The target is a DUF424 domain-containing protein from Archaea.

Target sequence: MITMKVTNINGEILLAAADSELVGREFRSGRLHINVKPEFYGEMKVSDETFLSTMNICTIANLVGRHVIDLAIKANFIDPENVINIGDVPHAQMARMPE

Starting nanobody, numbered sequentially along the chain: QVQLVESGGGLVQAGGSLRLSCAASGNIFGILRMGWYRQTPGSQRELVATIYAAGGNFAGNTNYVDSVKGRFTISGDNAKNTVYLQMSSLKPEDTAVYYCNLLRLNSDKGRLEDYWGQGTQVTVSS

Predicted complex (target, then binder):
């Protein structure tokens, strides 16, 4: 299950998406740290298809979790070499020019 | 908590070349975009070029203001957290203070953070 939130900010379309089970949790590994806040990642649970459609329109994406990351890689939104791990939790960001 | 240091400015004759550098340090996790802006006295800062980061690498798209297309090239060095502006075929109208800009997504606070360097002077003589 995917939890996500879309925010319009400074002319950008920001998608924050996380595996739903990670929302509300905090992860640390050395100097790396991510807090999967519902205020940022939202509370709305969506299908894989809705997530992928939103990835196609956003200009910035912040993704946390194996499921959302694997979907984004398979659809060529994220290069696997640019995924970082915070403990056992994968994280990636994407940004592109608006067309 | 991000510091940007520009270098490479100076005086150059029209038709010449310069390479500007901007090194980023500090809490640089989450960089989305870096870029160069320029400003003349009495005017607002003008976008010159941007380069987007994808998954923490400067491999994303670039963008240029029309007046520099074909003359300026922005690039990045991921190992050094540094972006460059290669300026060629310089004209007197390119004379300005050039500022490095960094846009970062702070997911902990849920906000975009915008950082600027101190600027480096570029002067193009006829």
């Amino acid at each position: 299950m995917i939890t996500m939130k879309v925010t319009n900010i400074n002319g950008e379309i920001l998608l924050a998406a996380a595996d739903s089970e990670l929302v509300g949790r905090e992860f640390r590994s050395g100097r790396l740290h991510i807090n999967v806040k519902p205020e940022f990642y939202g509370e709305m649970k969506v299908s894989d298809e809705t997530f992928l459609s939103t990835m196609n329109i956003c200009t910035i994406a912040n993704l946390v979790g194996r499921h959302v990351i694997d979907l984004a890689i398979k659809a060529n939104f994220i290069d696997p070499e640019n995924v970082i791990n915070i403990g056992d939790v994968p994280h990636a960001q994407m940004a592109r020019m608006p067309e | 908590q991000v510091q940007l240091v520009e270098s490479g400015g100076g005086l150059v004759q029209a038709g010449g070349s310069l390479r500007l550098s901007c090194a980023a340090s500090g809490n640089i996790f989450g960089i989305l975009r870096m870029g160069w802006y320029r400003q003349t006295p009495g005017s607002q800062r003008e976008l010159v070029a941007t380069i987007y980061a994808a998954g923490g690498n400067f491999a994303g798209n670039t963008n240029y203001v029309d007046s520099v297309k074909g003359r300026f090239t922005i690039s990045g060095d991921n190992a050094k957290n540094t972006v460059y502006l290669q300026m060629s075929s310089l004209k007197p109208e390119d004379t300005a203070v050039y500022y490095c800009n960094l846009l970062r997504l702070n997911s902990d606070k849920g906000r975009l953070e915008d950082y600027w360097g101190q600027g480096t002077q570029v002067t193009v003589s006829s």

No binding was measured; every structure and outcome described here is a computed prediction.

Variant F29L/L112Y has lower predicted target affinity than the starting design. In that design, F29 in the binder's CDR1 rests on target L32, I84 and H91, while L112 in CDR3 lies against target I9. The mutations shrink one hydrophobic side chain and make the other larger and more polar. The variant cannot be placed reliably on the target, so there are no new contacts to show which change matters. Both are dropped.

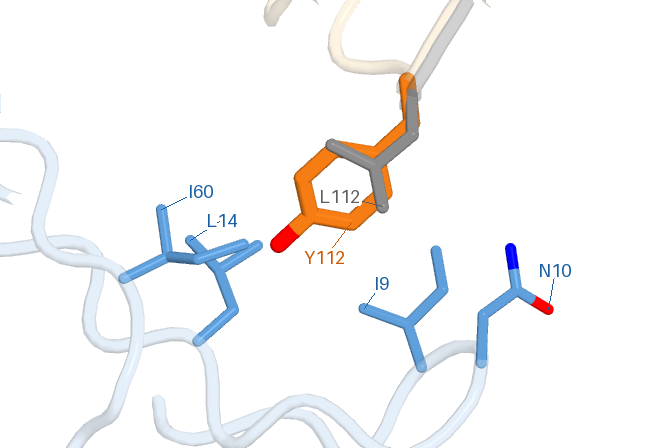
L112Y near target I9, N10, L14 and I60, with the variant laid onto the earlier pose, the old side chain gray, the new one orange and target residues blue. Dashes in these pictures mark polar contacts in a single prediction; the text goes by what most predictions agree on, which may be fewer bonds.

Judged against the starting design, G30Y/D108E confers no change in predicted binding. The binder's G30 only grazes target Q93, whereas tyrosine packs against target H33 and I34 and hydrogen-bonds to H33 and N35. In CDR3, the longer glutamate gives up the aspartate's hydrogen bonds to target H33, N35 and K37. The binder shifts and F29 loses its packing. Gains and losses appear to cancel, and neither mutation is kept.

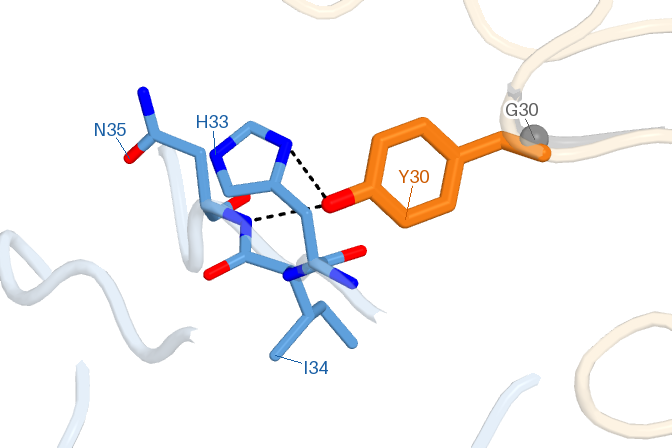
G30Y beside target H33, I34 and N35, with the old binder laid onto the new pose.

Benchmarked against the starting design, the Y52S/L105I variant ranks about equally for predicted binding. Serine in CDR2 is too short to cover target A95 and M97 as tyrosine does. Isoleucine in CDR3 stays on target F40 and N62 but exchanges L14 for I60. A new hydrogen bond from binder R33 to the backbone of target R96 may help offset the lost packing. The starting design stands.

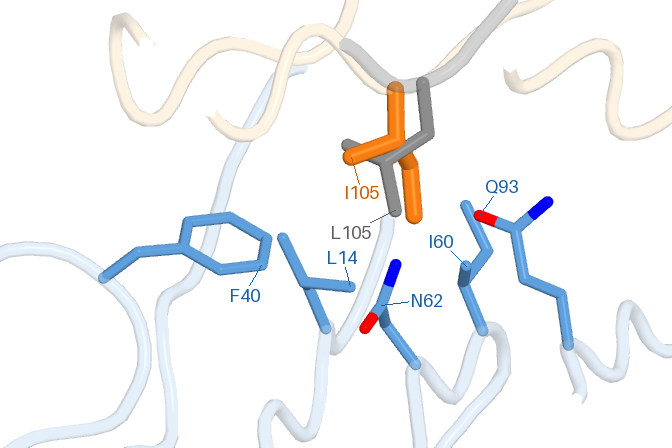
L105I among target L14, F40, I60, N62 and Q93.

The A54L/D108P variant of the binder keeps roughly the same predicted affinity. The backbone hydrogen bond from binder position 54 to target N82 disappears, and the leucine finds little to touch. Proline cannot reproduce the aspartate's side-chain bonding, but it packs on target H33 and makes a backbone hydrogen bond to N35. The pose shifts, trading contacts at target I84 and H91 for others at I9, L14 and I60. The pair is not retained.

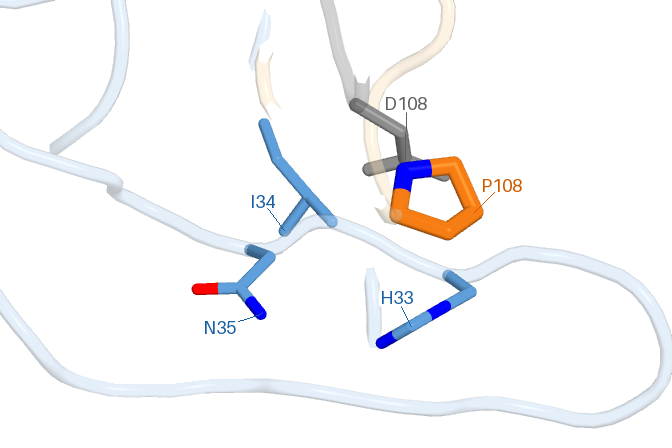
D108P next to target H33, I34 and N35.

A54K alone brings no appreciable change in predicted binding. The lysine merely brushes target N82, and CDR2 loses its hydrogen bonds to that residue and to target Q93. Their loss costs little, which suggests that they contribute little in this pose. The starting design remains the best so far.

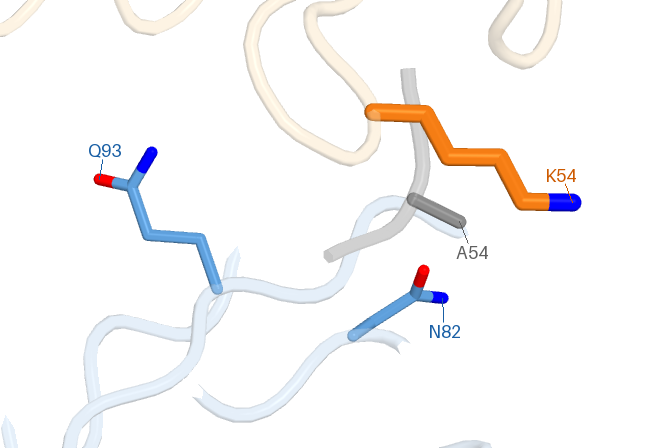
A54K near target N82 and Q93.

The complex formed by the target and the binder bearing T50K/S107T is predicted to be tighter than the starting complex. T50 in CDR2 has no stable partner, but lysine reaches target E12 and forms a salt bridge. In CDR3, S107 lies against target F40; threonine instead packs on I34 and hydrogen-bonds to the backbone of H33 and N35. With both a methyl and a hydroxyl, threonine plausibly suits a strand that offers a greasy side chain beside free backbone groups. The binder also shifts, bringing its R33 onto target N10 and E12. Neither mutation can be credited alone, and both are carried forward.

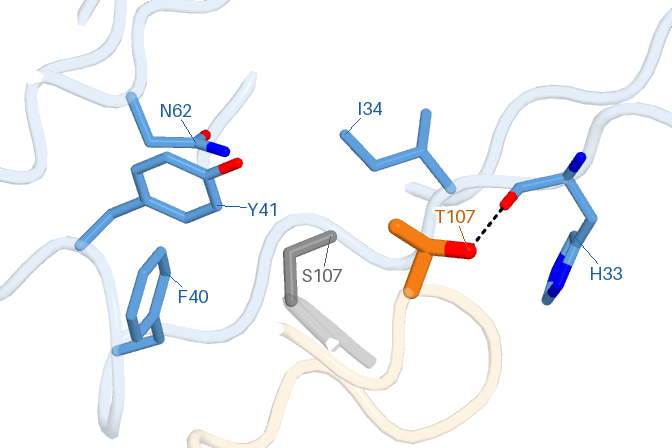
S107T with target H33, I34, F40, Y41 and N62.

Variant L105I/G110D has much lower predicted affinity than the best design so far. Isoleucine preserves the contact with target F40 and adds N62. Aspartate replaces a lightly touching CDR3 glycine, pressing against target N35, F40 and Y41 and bonding to the backbone of K37. Meanwhile, binder T107 leaves target I34, and hydrogen bonds to target N10 and Q93 are lost. Since L105I was tolerated in another setting, the charged group crowded against aromatic rings is the likelier culprit. Both are discarded.

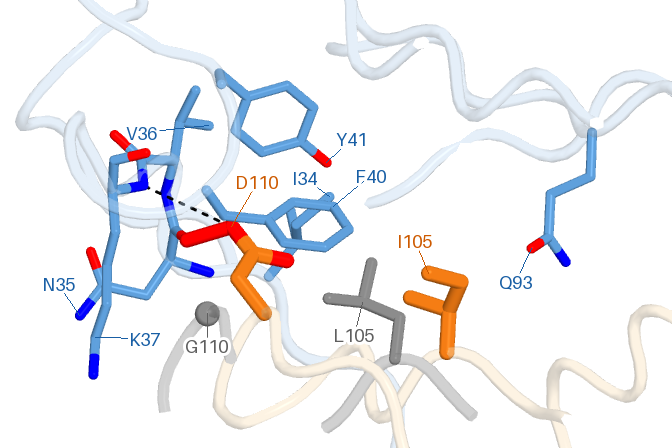
G110D and L105I with target I34, N35, K37, F40 and Y41.

Judged against the best design so far, L32K/G110L confers greatly diminished predicted binding. The binder's L32 sits on target I60 and Q93, so lysine would bring a charge to a largely nonpolar spot. Leucine at 110 again adds bulk where glycine skirts target N35, K37 and F40. Either could be disruptive, but no dependable pose emerges to confirm it, and neither is kept.

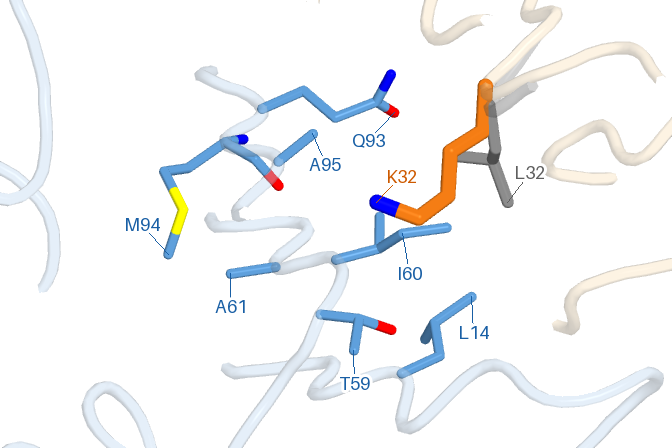
L32K near target L14, I60, Q93 and A95, with the variant laid onto the earlier pose.

Benchmarked against the best design so far, the K50P/A54L variant ranks higher for predicted binding. Proline gives up the salt bridge to target E12, which is evidently dispensable here. Binder position 54, without a steady partner as alanine, now packs on target M94, a natural match for leucine. Binder A53 gains a backbone hydrogen bond to target Q93, and framework N63 meets target P98. A54L brought no gain when paired with D108P, so any benefit probably depends on the altered pose or on P50. Both mutations are adopted.

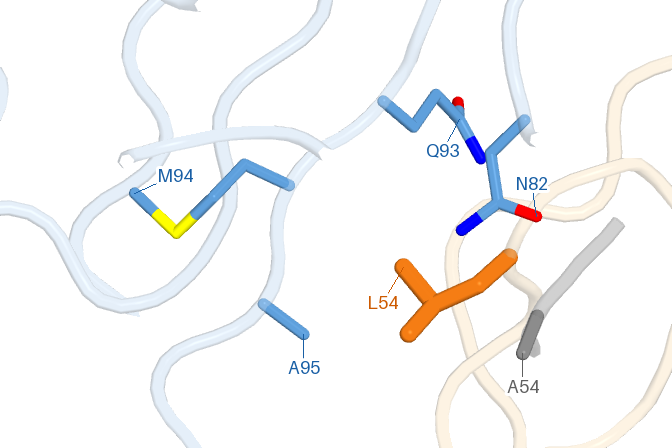
A54L beside target N82, Q93, M94 and A95.

The I28T/L32F variant of the binder gains predicted affinity. Position 28 in CDR1 has no steady target contact before or after. At binder position 32, leucine by now packs only on target N62, while phenylalanine spreads across L14, F40, I60, N62 and Q93. The broad ring seems to fill a hydrophobic hollow between the target's strands and the helix carrying F40. That makes L32F the more plausible source of the gain, though it is not tested alone. Both go forward.

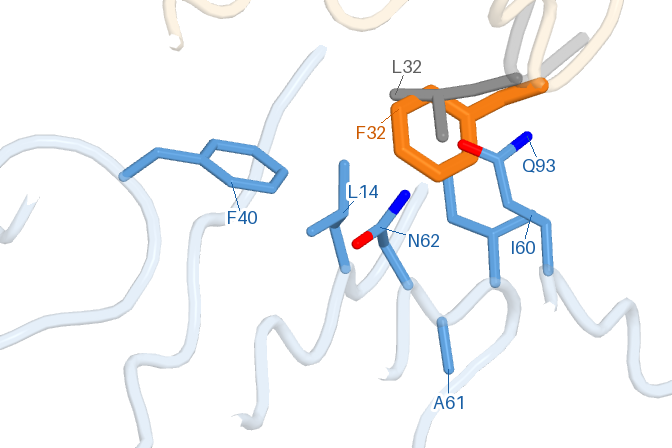
L32F among target L14, F40, I60, N62 and Q93.

F32V/T107S gives a much worse binder in the prediction. Valine reaches only target I60, leaving most of the ring's footprint uncovered. Serine returns to target F40 and abandons the threonine's hold on H33, I34 and N35. The pose shifts, and binder R33 comes away from target N10 and E12. The result fits a need for both larger side chains without separating their roles, and F32 and T107 stay.

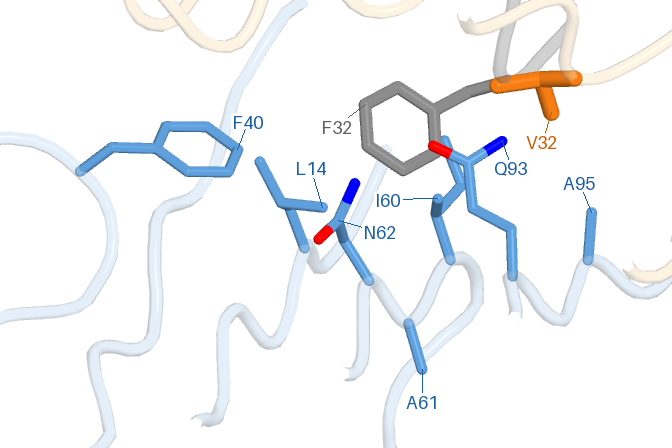
F32V with target L14, F40, I60, N62, Q93 and A95.

The complex with the binder bearing F29L/Y52P is predicted to be far looser than with the best design so far. Binder residue 29 moves from target L32 to I86. Y52 at this stage hydrogen-bonds to target E12 and packs on I60, A95 and M97, of which proline retains only M97. The binder shifts, and its F32 loses target L14 and N62. Serine at 52 was tolerated early on, so the damage may reflect the tyrosine's expanded role, proline's backbone constraint or F29L. The pair is rejected.

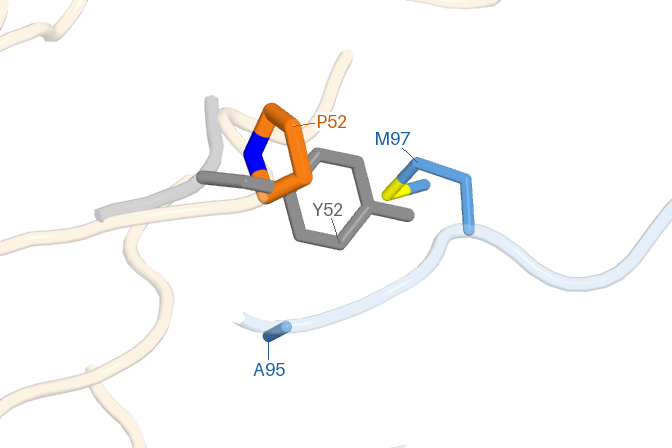
Y52P near target A95 and M97, with the old binder laid onto the new pose.

Variant D108S has a predicted affinity similar to that of the best design so far. The aspartate's hydrogen bond to target H33 gives way to a backbone-to-backbone bond and packing with the same residue. As the glutamate and proline variants also suggest, this CDR3 position seems to have no strict need for aspartate. With no clear gain, D108 remains.

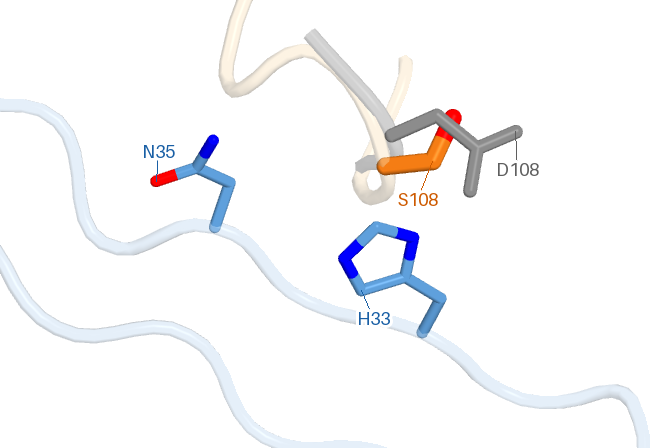
D108S beside target H33 and N35.

Judged against the best design so far, N101T/D114L confers sharply diminished predicted binding. Both original CDR3 residues hydrogen-bond to target N10, and D114 also lies against target I9. Threonine has a shorter reach than asparagine, and leucine has no polar side-chain group. Leaving N10 short of partners is a reasonable explanation, although the variant has no trustworthy pose to inspect. Neither mutation is kept.

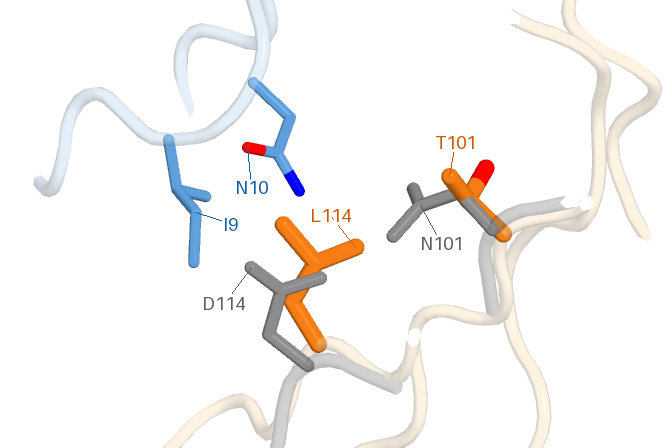
D114L and N101T near target I9 and N10, with the variant laid onto the earlier pose.

Benchmarked against the best design so far, the F29I/T107I variant ranks far lower for predicted binding. Isoleucine at 29 removes the ring that rests on target L32. At 107 it keeps threonine's branching but lacks the hydroxyl available to bond with the backbone of target H33. The variant's placement is too uncertain to apportion blame, and both mutations are set aside.

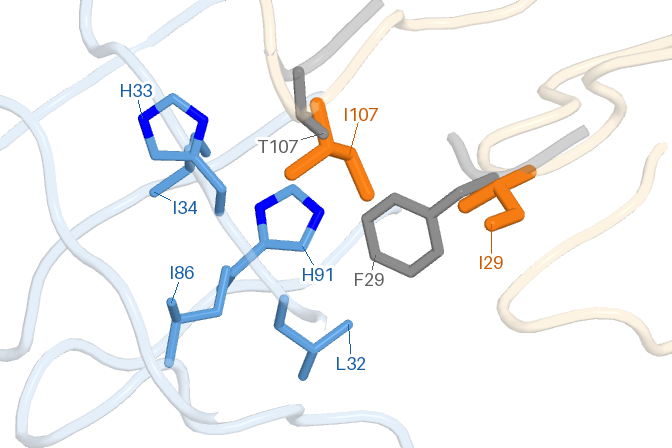
T107I and F29I with target L32, H33, I34, I86 and H91.

The A53Q variant of the binder gains predicted affinity. Neither alanine nor glutamine at this CDR2 position makes a steady target contact. The neighboring L54 adds packing on target M97, so the glutamine may act through the shape of the loop, but the contacts do not establish a cause. A53Q is carried forward.

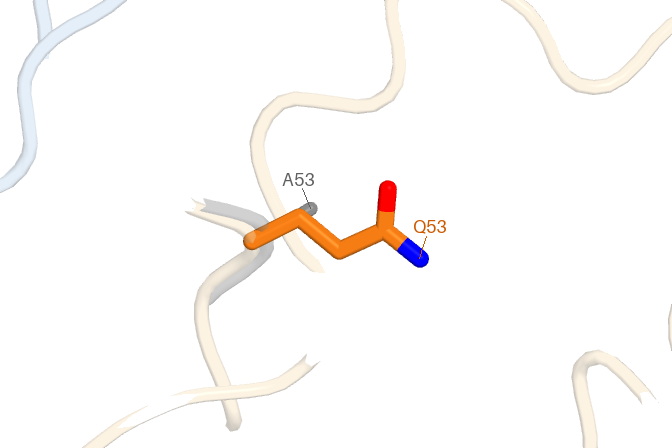
A53Q, with no target residue close enough to be drawn.

G55E/L103F yields a markedly worse predicted binder. Glutamate replaces a CDR2 glycine that grazes target N82, and it hydrogen-bonds to the backbone of target Q93. Phenylalanine extends the CDR3 leucine's contact with target I9 to L14 and I60. However, binder G30 loses its bond to target Q93, and D114 comes off target I9. The new side chains may be displacing established partners, though these modest losses do not fully explain so large a drop. Neither is retained.

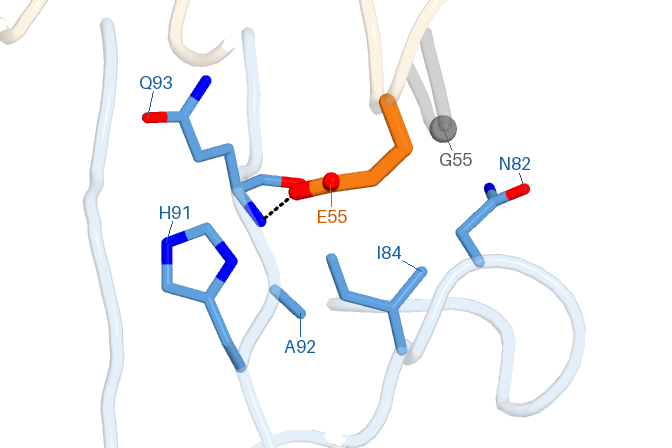
G55E near target N82, I84, H91, A92 and Q93.

The complex with the binder bearing F32Q/D108N is predicted to be much looser than with the best design so far. Glutamine hydrogen-bonds to target N62 and Q93 and still touches I60, but no longer covers L14. Asparagine at 108 preserves the hydrogen bond to target H33. Given the tolerance seen at 108, the likelier cause is the loss of F32, with polar bonds failing to replace its buried ring. Both mutations are dropped.

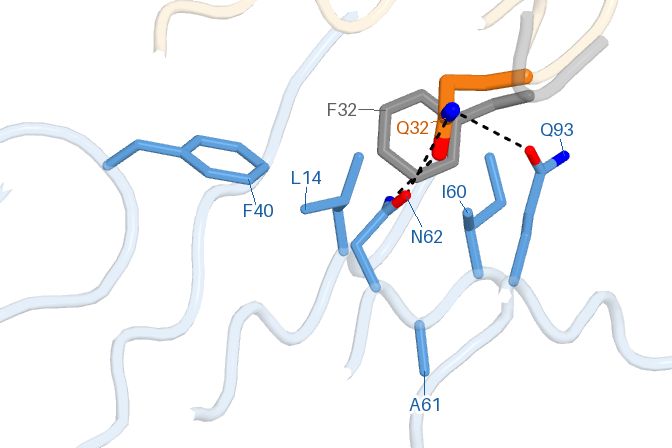
F32Q among target L14, F40, I60, N62 and Q93.

The best design overall carries I28T, L32F, T50P, A53Q, A54L and S107T. Its predicted binding is far better than that of the start, and its interface is modelled with confidence.

Final sequence: QVQLVESGGGLVQAGGSLRLSCAASGNTFGIFRMGWYRQTPGSQRELVAPIYQLGGNFAGNTNYVDSVKGRFTISGDNAKNTVYLQMSSLKPEDTAVYYCNLLRLNTDKGRLEDYWGQGTQVTVSS

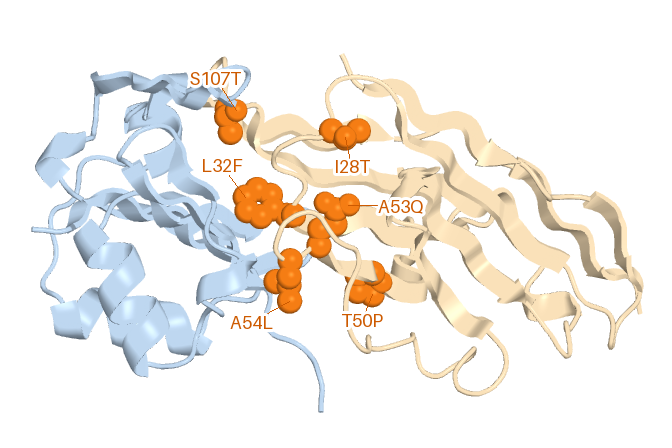
The whole final complex, with the target pale blue, the binder pale orange and side chains that differ from the start as orange spheres.

The predictions favor a binder that covers the target's hydrophobic strand surface and satisfies the polar groups around it. At the center, they favor an aromatic ring at binder position 32, over target L14, I60, N62 and Q93. Around it, binder F29 rests on target L32 and I84, Y52 and L54 cover the stretch from target M94 to M97, and leucines 103, 105 and 112 meet target I9, L14 and F40. The favored polar partners are threonine at 107 for the target's H33 to N35 strand, R33 and Y52 for target E12, and R33, Y37 and D114 for target N10. Binder position 108 appears permissive.

The changes to avoid, all inferred from paired mutations, are small, polar or charged residues at binder position 32, loss of the ring at 29, replacement of T107, side chains in place of G110, and removal of the groups that bond to target N10. Extra contacts at a mutated residue are not enough in these predictions when they come at the expense of established ones.